Mutating a nanobody against a DUF1858 domain-containing protein

A proline sits at the start of a helix in the DUF1858 domain-containing protein from Bacillota, offering a small, rigid, nonpolar ring right next to a glutamate. Around it lies a mostly helical surface with a short loop at one edge, and this is the site facing our binder, a 113-residue nanobody. The structures described here are computed, and whether a mutation helps or hurts binding is likewise a prediction that no measurement has checked.

The target sequence is: MEKVLNIHESIFDMVSRHPEVVGIMVELGFKDIAKPGMLQTAGRIMTLSKGMKLKKMNMETVRLTFQQHGFHVIE

The starting nanobody is: DVQLQASGGGSVQAGGSLRLSCVASQNINSFVVMGWYRQVPGSQRERVALIFYGLTNYAGSVEGRFTISRDNAKNSIYLQMNNLKPEDSAVYYCRAIDENGYWGQGTQVTVSS

Here is the predicted structure of the unmutated complex.
């Protein structure tokens, strides 16, 4: 229960608690968050929910991917 | 193309120490995350230790026994493993993340009781 992922919190906050999430997000196609300075700027206002809408990603795919890495996903 | 060269594995008795090294082919300041994973046969790779913006993050099972560090001048990260236990036996992989994800080849750690 210690690994909780809320899709409405900022990506910066999420990654600060669980830095392994960066690699998962890059593999899912969210590559921009790994560019220099992006987590500290855009990442403070961007959320996973907003990113999924922008990239037209299937929520089920994202949820299952994070669950396979031991996260409990809160929508 | 990024290459990660891991070394330092070996066999030790329980309670012993090992130090793993990972040398990157480019400046390690370009990676947002670097660190170590490990894998036993039949399981997924599991996080051991990561560095993220100068912050360190450890799996609970190794906290207090393992220390991750970096040396920017040598483009390297290290994993100091103290008080090793048989359950630490695994193949250890170096991991680095920029806009892509990279893995090194593994280095075997074997801890005998």
């Amino acid at each position: 229960m210690e690994k909780v992922l809320n899709i409405h919190e900022s990506i910066f906050d999420m990654v600060s608690r669980h830095p392994e999430v960066v690699g998962i997000m890059v593999e899912l196609g969210f590559k921009d968050i790994a560019k220099p300075g992006m987590l500290q700027t855009a990442g403070r206002i961007m959320t996973l929910s907003k990113g999924m809408k922008l990239k037209k990603m299937n929520m089920e795919t994202v949820r299952l991917t994070f669950q396979q890495h031991g996260f409990h996903v809160i929508e | 193309d990024v290459q990660l060269q891991a070394s330092g594995g070996g066999s030790v008795q329980a309670g012993g120490s090992l130090r793993l090294s990972c040398v990157a082919s480019q400046n390690i300041n370009s990676f947002v995350v670097m660190g170590w994973y490990r894998q036993v046969p039949g399981s997924q790779r599991e996080r051991v230790a990561l560095i993220f913006y100068g912050l360190t993050n450890y799996a609970g099972s190794v906290e207090g026994r393992f220390t991750i560090s970096r040396d920017n001048a040598k483009n390297s990260i290290y994993l100091q493993m103290n008080n090793l236990k048989p359950e630490d036996s695994a193949v250890y992989y170096c991991r680095a993340i920029d806009e892509n994800g990279y893995w090194g080849q593994g280095t075997q750690v074997t801890v005998s009781s």

Numbering runs sequentially along each chain, with no antibody scheme. The proline is target P19, and at the outset the nanobody surrounds it with L50, F52 and N57 of CDR2, while framework R47 forms a salt bridge with target E20. In CDR1, V32 and V33 rest on target A34 and V22, respectively. CDR3 sets I97 against target V22 and G23 and adds polar links: salt bridges from R95 to target E27 and from E99 to target K35, and a hydrogen bond from N100 to target K31.

Round 1 introduces N57Y, D98V and G101I, and the set is predicted to be beneficial. In CDR2, the tyrosine keeps the asparagine's contact with target P19 and also hydrogen bonds to the backbone of S16. In CDR3, D98 and G101 hardly reached the target, whereas V98 lies against its loop at P36 and I101 covers its G23 and V26. Nearby, binder S30 meets P36 and E99 forms a main-chain hydrogen bond with target A34, although the R95 and E99 salt bridges disappear and I97 leaves G23. Exchanging exposed charge pairs for nonpolar packing and backbone hydrogen bonds seems a good trade, but no single mutation can take the credit. This variant becomes the current lead.

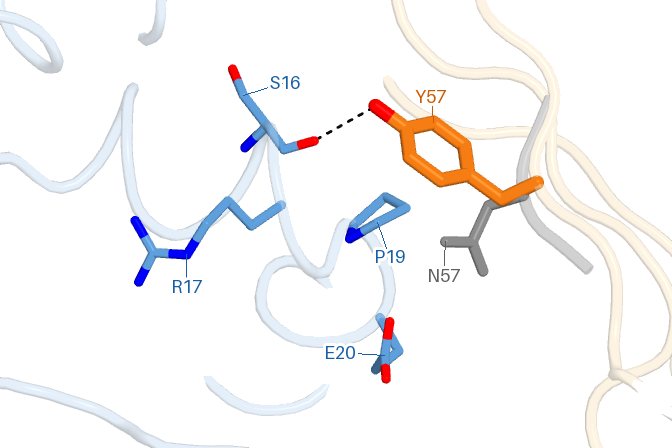
N57Y beside target S16, R17, P19 and E20, with the old side chain in gray, the new one in orange and target residues in blue. Dashes in these pictures mark polar contacts in a single prediction; the text goes by what most predictions agree on, which may be fewer bonds.

Round 2 tries S30I, F52L and Y53V, which together are predicted to be strongly deleterious. In the current lead, S30 touches target P36, F52 spreads over V15, S16, P19 and L39, and Y53 both leans on and hydrogen bonds to Q40. The variant has no reliable docked structure, so its contacts are unknown. Plausibly, two smaller aliphatic side chains cannot cover the surface that the CDR2 rings did. The mutations are dropped.

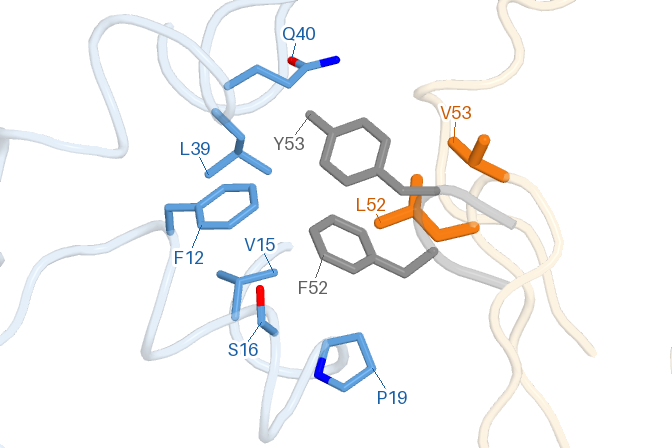
F52L and Y53V laid onto the earlier design's pose, with target F12, V15, S16, P19, L39 and Q40.

In round 3, S30D and Y57D are also predicted to be strongly deleterious, and the current lead stays. The model cannot place this variant with confidence. Both aspartates replace residues that sit against target prolines, P36 and P19, whose rings offer a carboxylate nothing in return for lost water. Aspartate is probably also too short to reach the backbone of target S16.

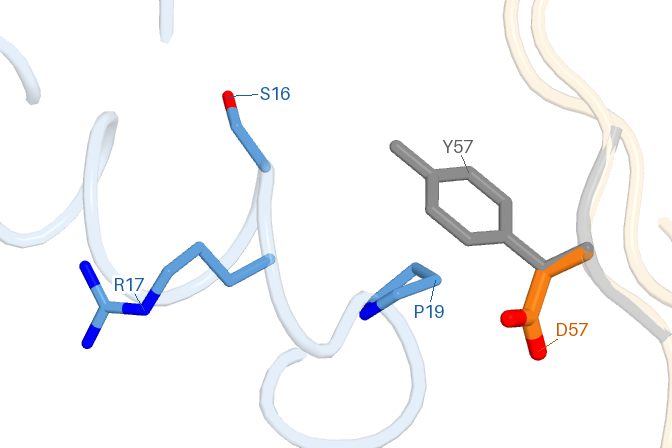
Y57D superimposed on the earlier design's pose, near target S16, R17 and P19.

Round 4 pairs S30T with L55N, and the prediction is beneficial. T30 in CDR1 only grazes target P36, where the serine made fuller contact, and position 55 in CDR2 has no lasting contact with the target as either leucine or asparagine. The contacts do not explain the gain. Both mutations pass into the current lead.

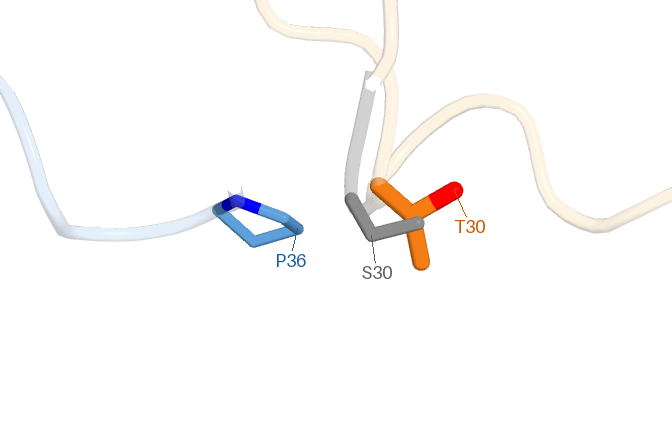
S30T next to target P36.

Round 5 combines the reversion T30S with Y53I and I97V, and is predicted to be beneficial. Position 30 remains at the fringe of target P36. Where Y53 lay against target Q40 alone, I53 reaches F12 as well. V97 gives up the isoleucine's firm contact with target V22 and merely brushes V22, G23, V26 and A34, yet other binder residues gain: V32 now meets V22, V33 meets P19, and F52 meets F12. One reading is that less bulk at 53 and 97 lets the whole nonpolar face settle more closely, though the effects are not separated. This is now the current lead.

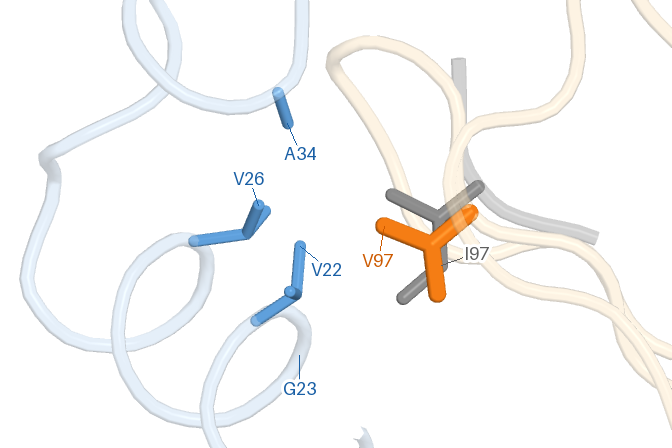
I97V among target V22, G23, V26 and A34.

For round 6, I53L and Y57L, the predicted effect is strongly deleterious. L53 retains target F12 and Q40, while L57 retains P19 but loses S16 and its backbone hydrogen bond. The contacts that binder V32, V33 and F52 had just gained also vanish, and a restored salt bridge from E99 to target K35 does not appear to compensate. Side-chain shape and hydrogen bonding seem to matter here beyond simple hydrophobicity. Neither leucine is kept.

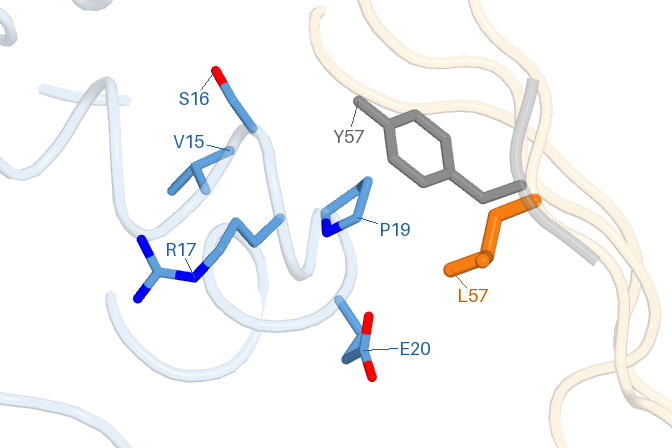
Y57L with target V15, S16, R17, P19 and E20.

Round 7 applies S30D and Y57D to the newer background, where they are predicted to be deleterious. This time there is a structure to inspect. D30 skims target P36 much as serine did. D57 still sits on target P19, but it loses S16 and brings a negative charge close to E20, while binder V33 slips off P19. Repulsion and the missing hydrogen bond are likely costs, although D30 may contribute. The current lead is unchanged.

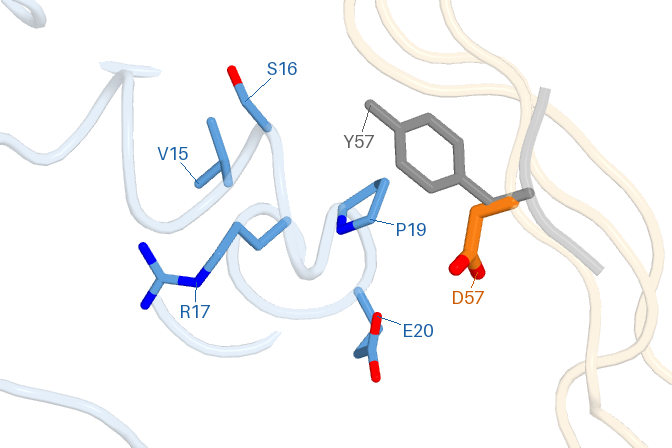
Y57D facing target V15, S16, R17, P19 and E20.

Round 8 makes I53Y, Y57T and N100Y, a combination predicted to be strongly deleterious. Tyrosine at 53 holds target Q40 but not F12, and T57 holds P19 but not S16. In CDR3, Y100 lies against target K31 without the asparagine's hydrogen bond. Each position still touches the target but surrenders a specific interaction, and those losses probably add up. The variant is set aside.

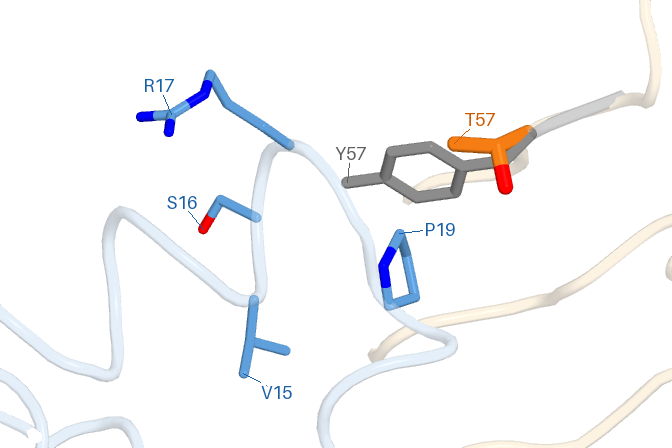
Y57T alongside target V15, S16, R17 and P19.

Round 9 brings V97Q and N100R into CDR3, with a strongly deleterious predicted effect. No trustworthy complex emerges, so we can only reason from the current lead, which stays. Glutamine would push a longer, polar side chain toward nonpolar target V22 and V26, and arginine would put a positive charge beside target K31, the former hydrogen-bond partner of N100.

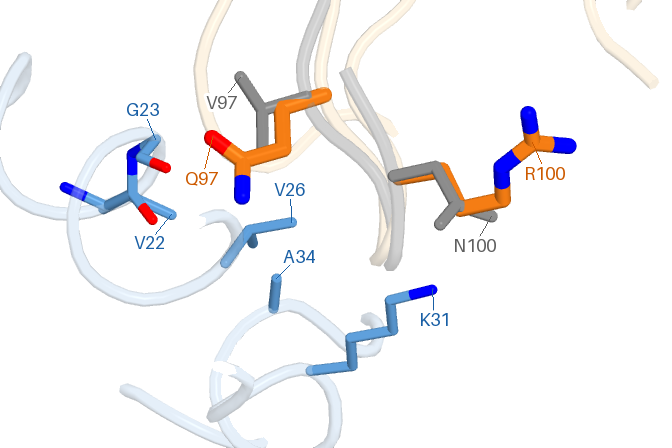
V97Q and N100R laid onto the earlier design's pose, with target V22, G23, V26, K31 and A34.

V33M, L50N and E99F, in round 10, are predicted to be strongly deleterious too, and are discarded. The binding mode becomes uncertain. Methionine may crowd the spot where V33 meets target P19 and V22, and asparagine would remove the nonpolar cover that L50 gives P19 and E20. E99 bonds to target A34 through its main chain, which phenylalanine could in principle preserve, but the acidic side chain next to K35 would be gone.

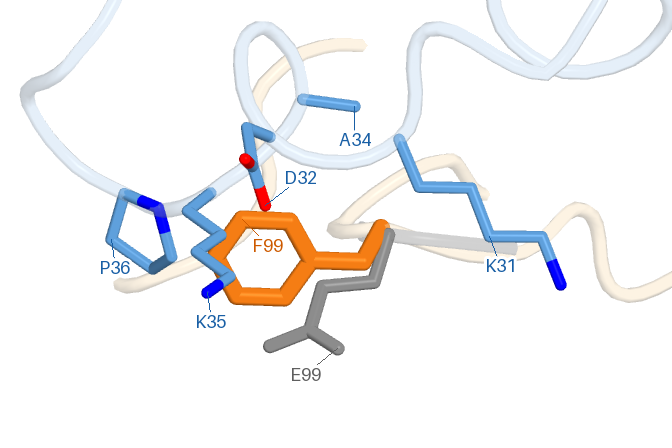
E99F placed on the earlier design's pose, beside target K31, D32, A34, K35 and P36.

Round 11 tests V32W, F52S and V97W, and the prediction is strongly deleterious. Without a dependable structure, the likely explanation is misplaced volume. The two tryptophans would compete for the region around target V22 and A34 that two valines occupied, while serine would leave bare the patch of target F12, V15, S16, P19 and L39 under F52. None is carried forward.

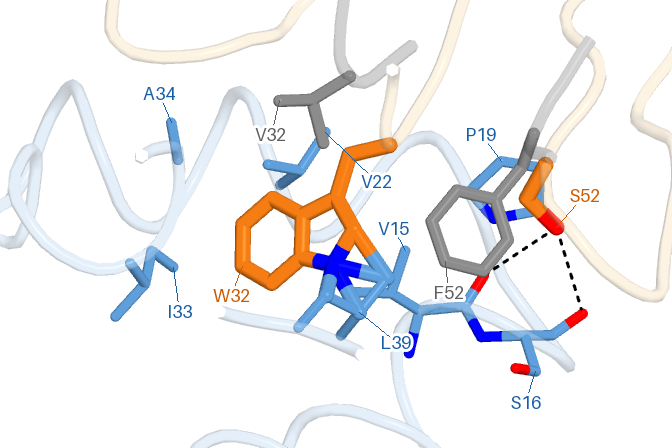
F52S and V32W with target V15, S16, P19, V22, A34 and L39.

In round 12, V32I, V98L and E99D are together predicted to be strongly deleterious. Each adds or removes just one carbon, yet the variant cannot be docked convincingly. In the current lead, which is retained, V32 lies on target V22 and A34, V98 on P36, and E99 along A34 and K35. The fit around this target loop may be tight enough that small simultaneous changes upset it.

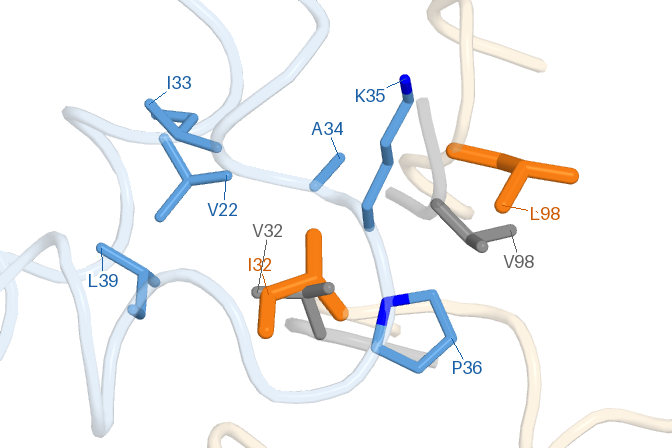
V32I and V98L near target V22, A34, K35, P36 and L39.

Round 13 changes adjacent CDR2 residues, I53R and G54D, and is predicted to be strongly deleterious. Arginine loses target F12 and scarcely reaches Q40, and binder F52 loses F12 with it. Position 54 makes no persistent contact before or after. A charged side chain seems a poor substitute for isoleucine against an aromatic ring, and replacing glycine could also strain the CDR2 turn. The current lead stands.

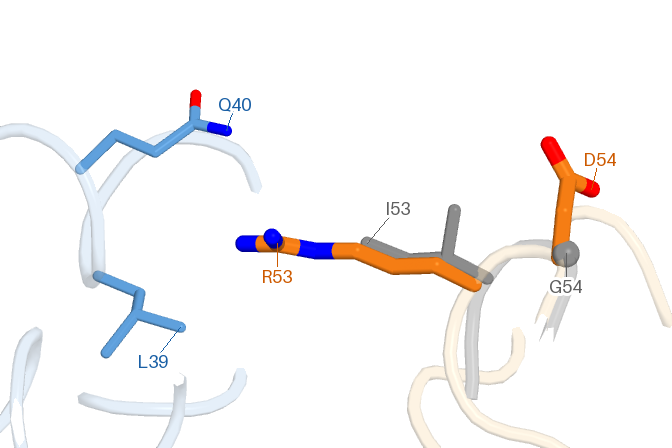
I53R and G54D near target L39 and Q40, with the old binder laid onto the new pose.

Round 14 consists of F52Y, I53N and E99Y, for which the prediction is again strongly deleterious. The variant finds no well-defined placement and is not kept. A hydroxyl on ring 52 might be buried without a partner in the largely nonpolar patch, asparagine would be a weaker match for target F12, and Y99 would remove the negative charge beside target K35. Any of these could be responsible.

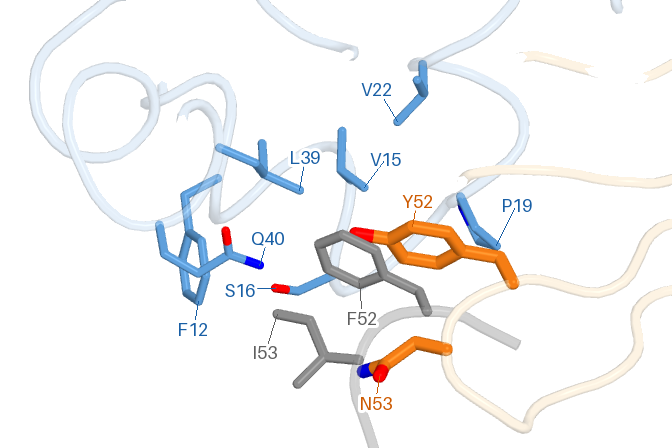
F52Y and I53N with target F12, V15, S16, P19, L39 and Q40.

With S30D, V97I and V98D, round 15 is predicted to be strongly deleterious. D30 and D98 both lose touch with target P36, and D98 only skims V26 and A34. I97 regains target V22, but the contacts that binder V32, V33 and F52 acquired in round 5 are lost. Binder E99 recovers its salt bridge with K35 while approaching the like charge of target D32. An uncovered proline and a more acidic binder surface near D32 plausibly hurt, and the current lead remains.

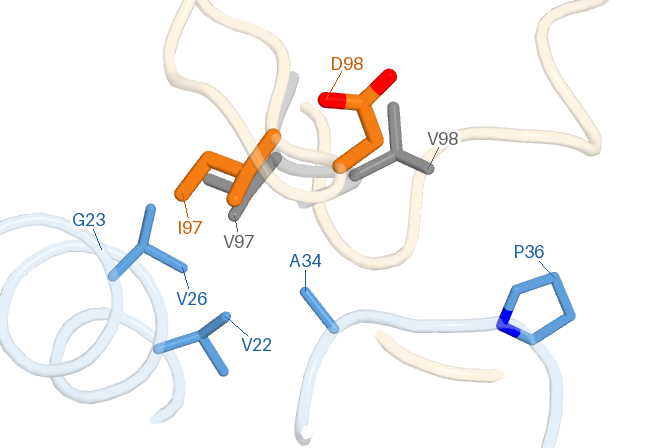
V97I and V98D among target V22, G23, V26, A34 and P36.

Round 16 joins S30D, F52L and V97L, and the set is predicted to be strongly deleterious. There is no credible bound structure to examine. Leucine at 52 probably cannot span target F12, V15, S16, P19 and L39 as the phenyl ring does, and leucine at 97 may be too bulky near V22. These mutations are dropped as well.

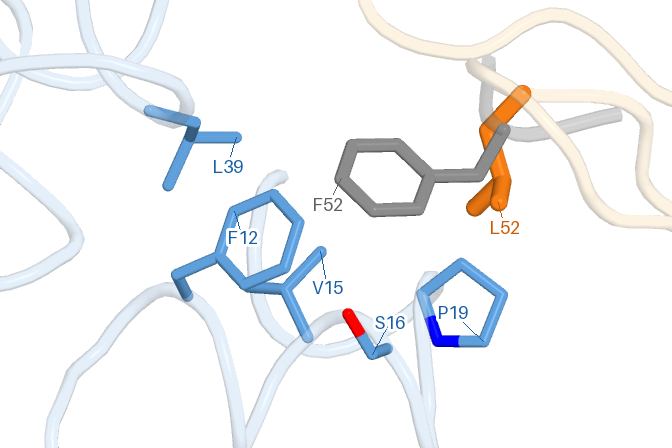
F52L overlaid on the earlier design's pose, with target F12, V15, S16, P19 and L39.

The best design overall is therefore the one from round 5, carrying Y53I, L55N, N57Y, I97V, D98V and G101I. Its interface is modelled with confidence, and it is predicted to bind far better than the starting nanobody.

Its sequence is: DVQLQASGGGSVQAGGSLRLSCVASQNINSFVVMGWYRQVPGSQRERVALIFIGNTYYAGSVEGRFTISRDNAKNSIYLQMNNLKPEDSAVYYCRAVVENIYWGQGTQVTVSS

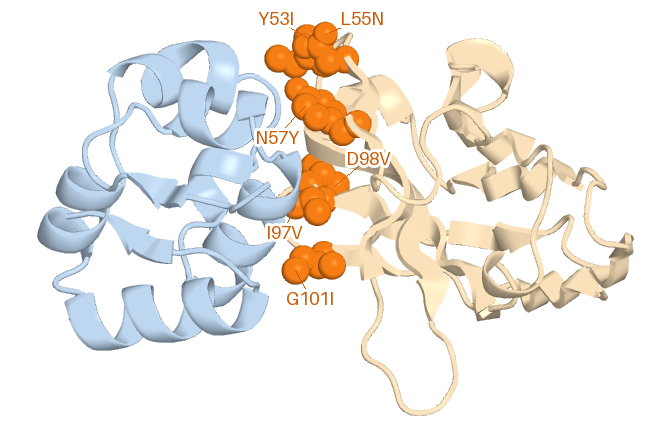
The whole final complex, with the target in pale blue, the binder in pale orange and side chains that differ from the start as orange spheres.

What the predictions favor against this target is a closely fitted nonpolar face edged by hydrogen bonds. In CDR2, that means phenylalanine at 52 over the patch beside target P19, isoleucine at 53 against F12 and Q40, and tyrosine at 57 linking P19 to the S16 backbone, with binder L50 and R47 attending to E20. Compact valines at 32, 33 and 97 suit the surface around target V22. In CDR3, V98 covers target P36, I101 rests on G23, and E99 and N100 hydrogen bond to the A34 backbone and K31.

The predictions disfavor aspartates facing the target's prolines or near E20, shorter side chains at 57, substitutes for F52, charged or small polar residues at 53, and extra bulk at the valines. Salt bridges to target E27 and K35 appear dispensable. Since every round changed several residues at once, these preferences are inferred from combinations, and are best supported where a pattern recurs, as at 52 and 57.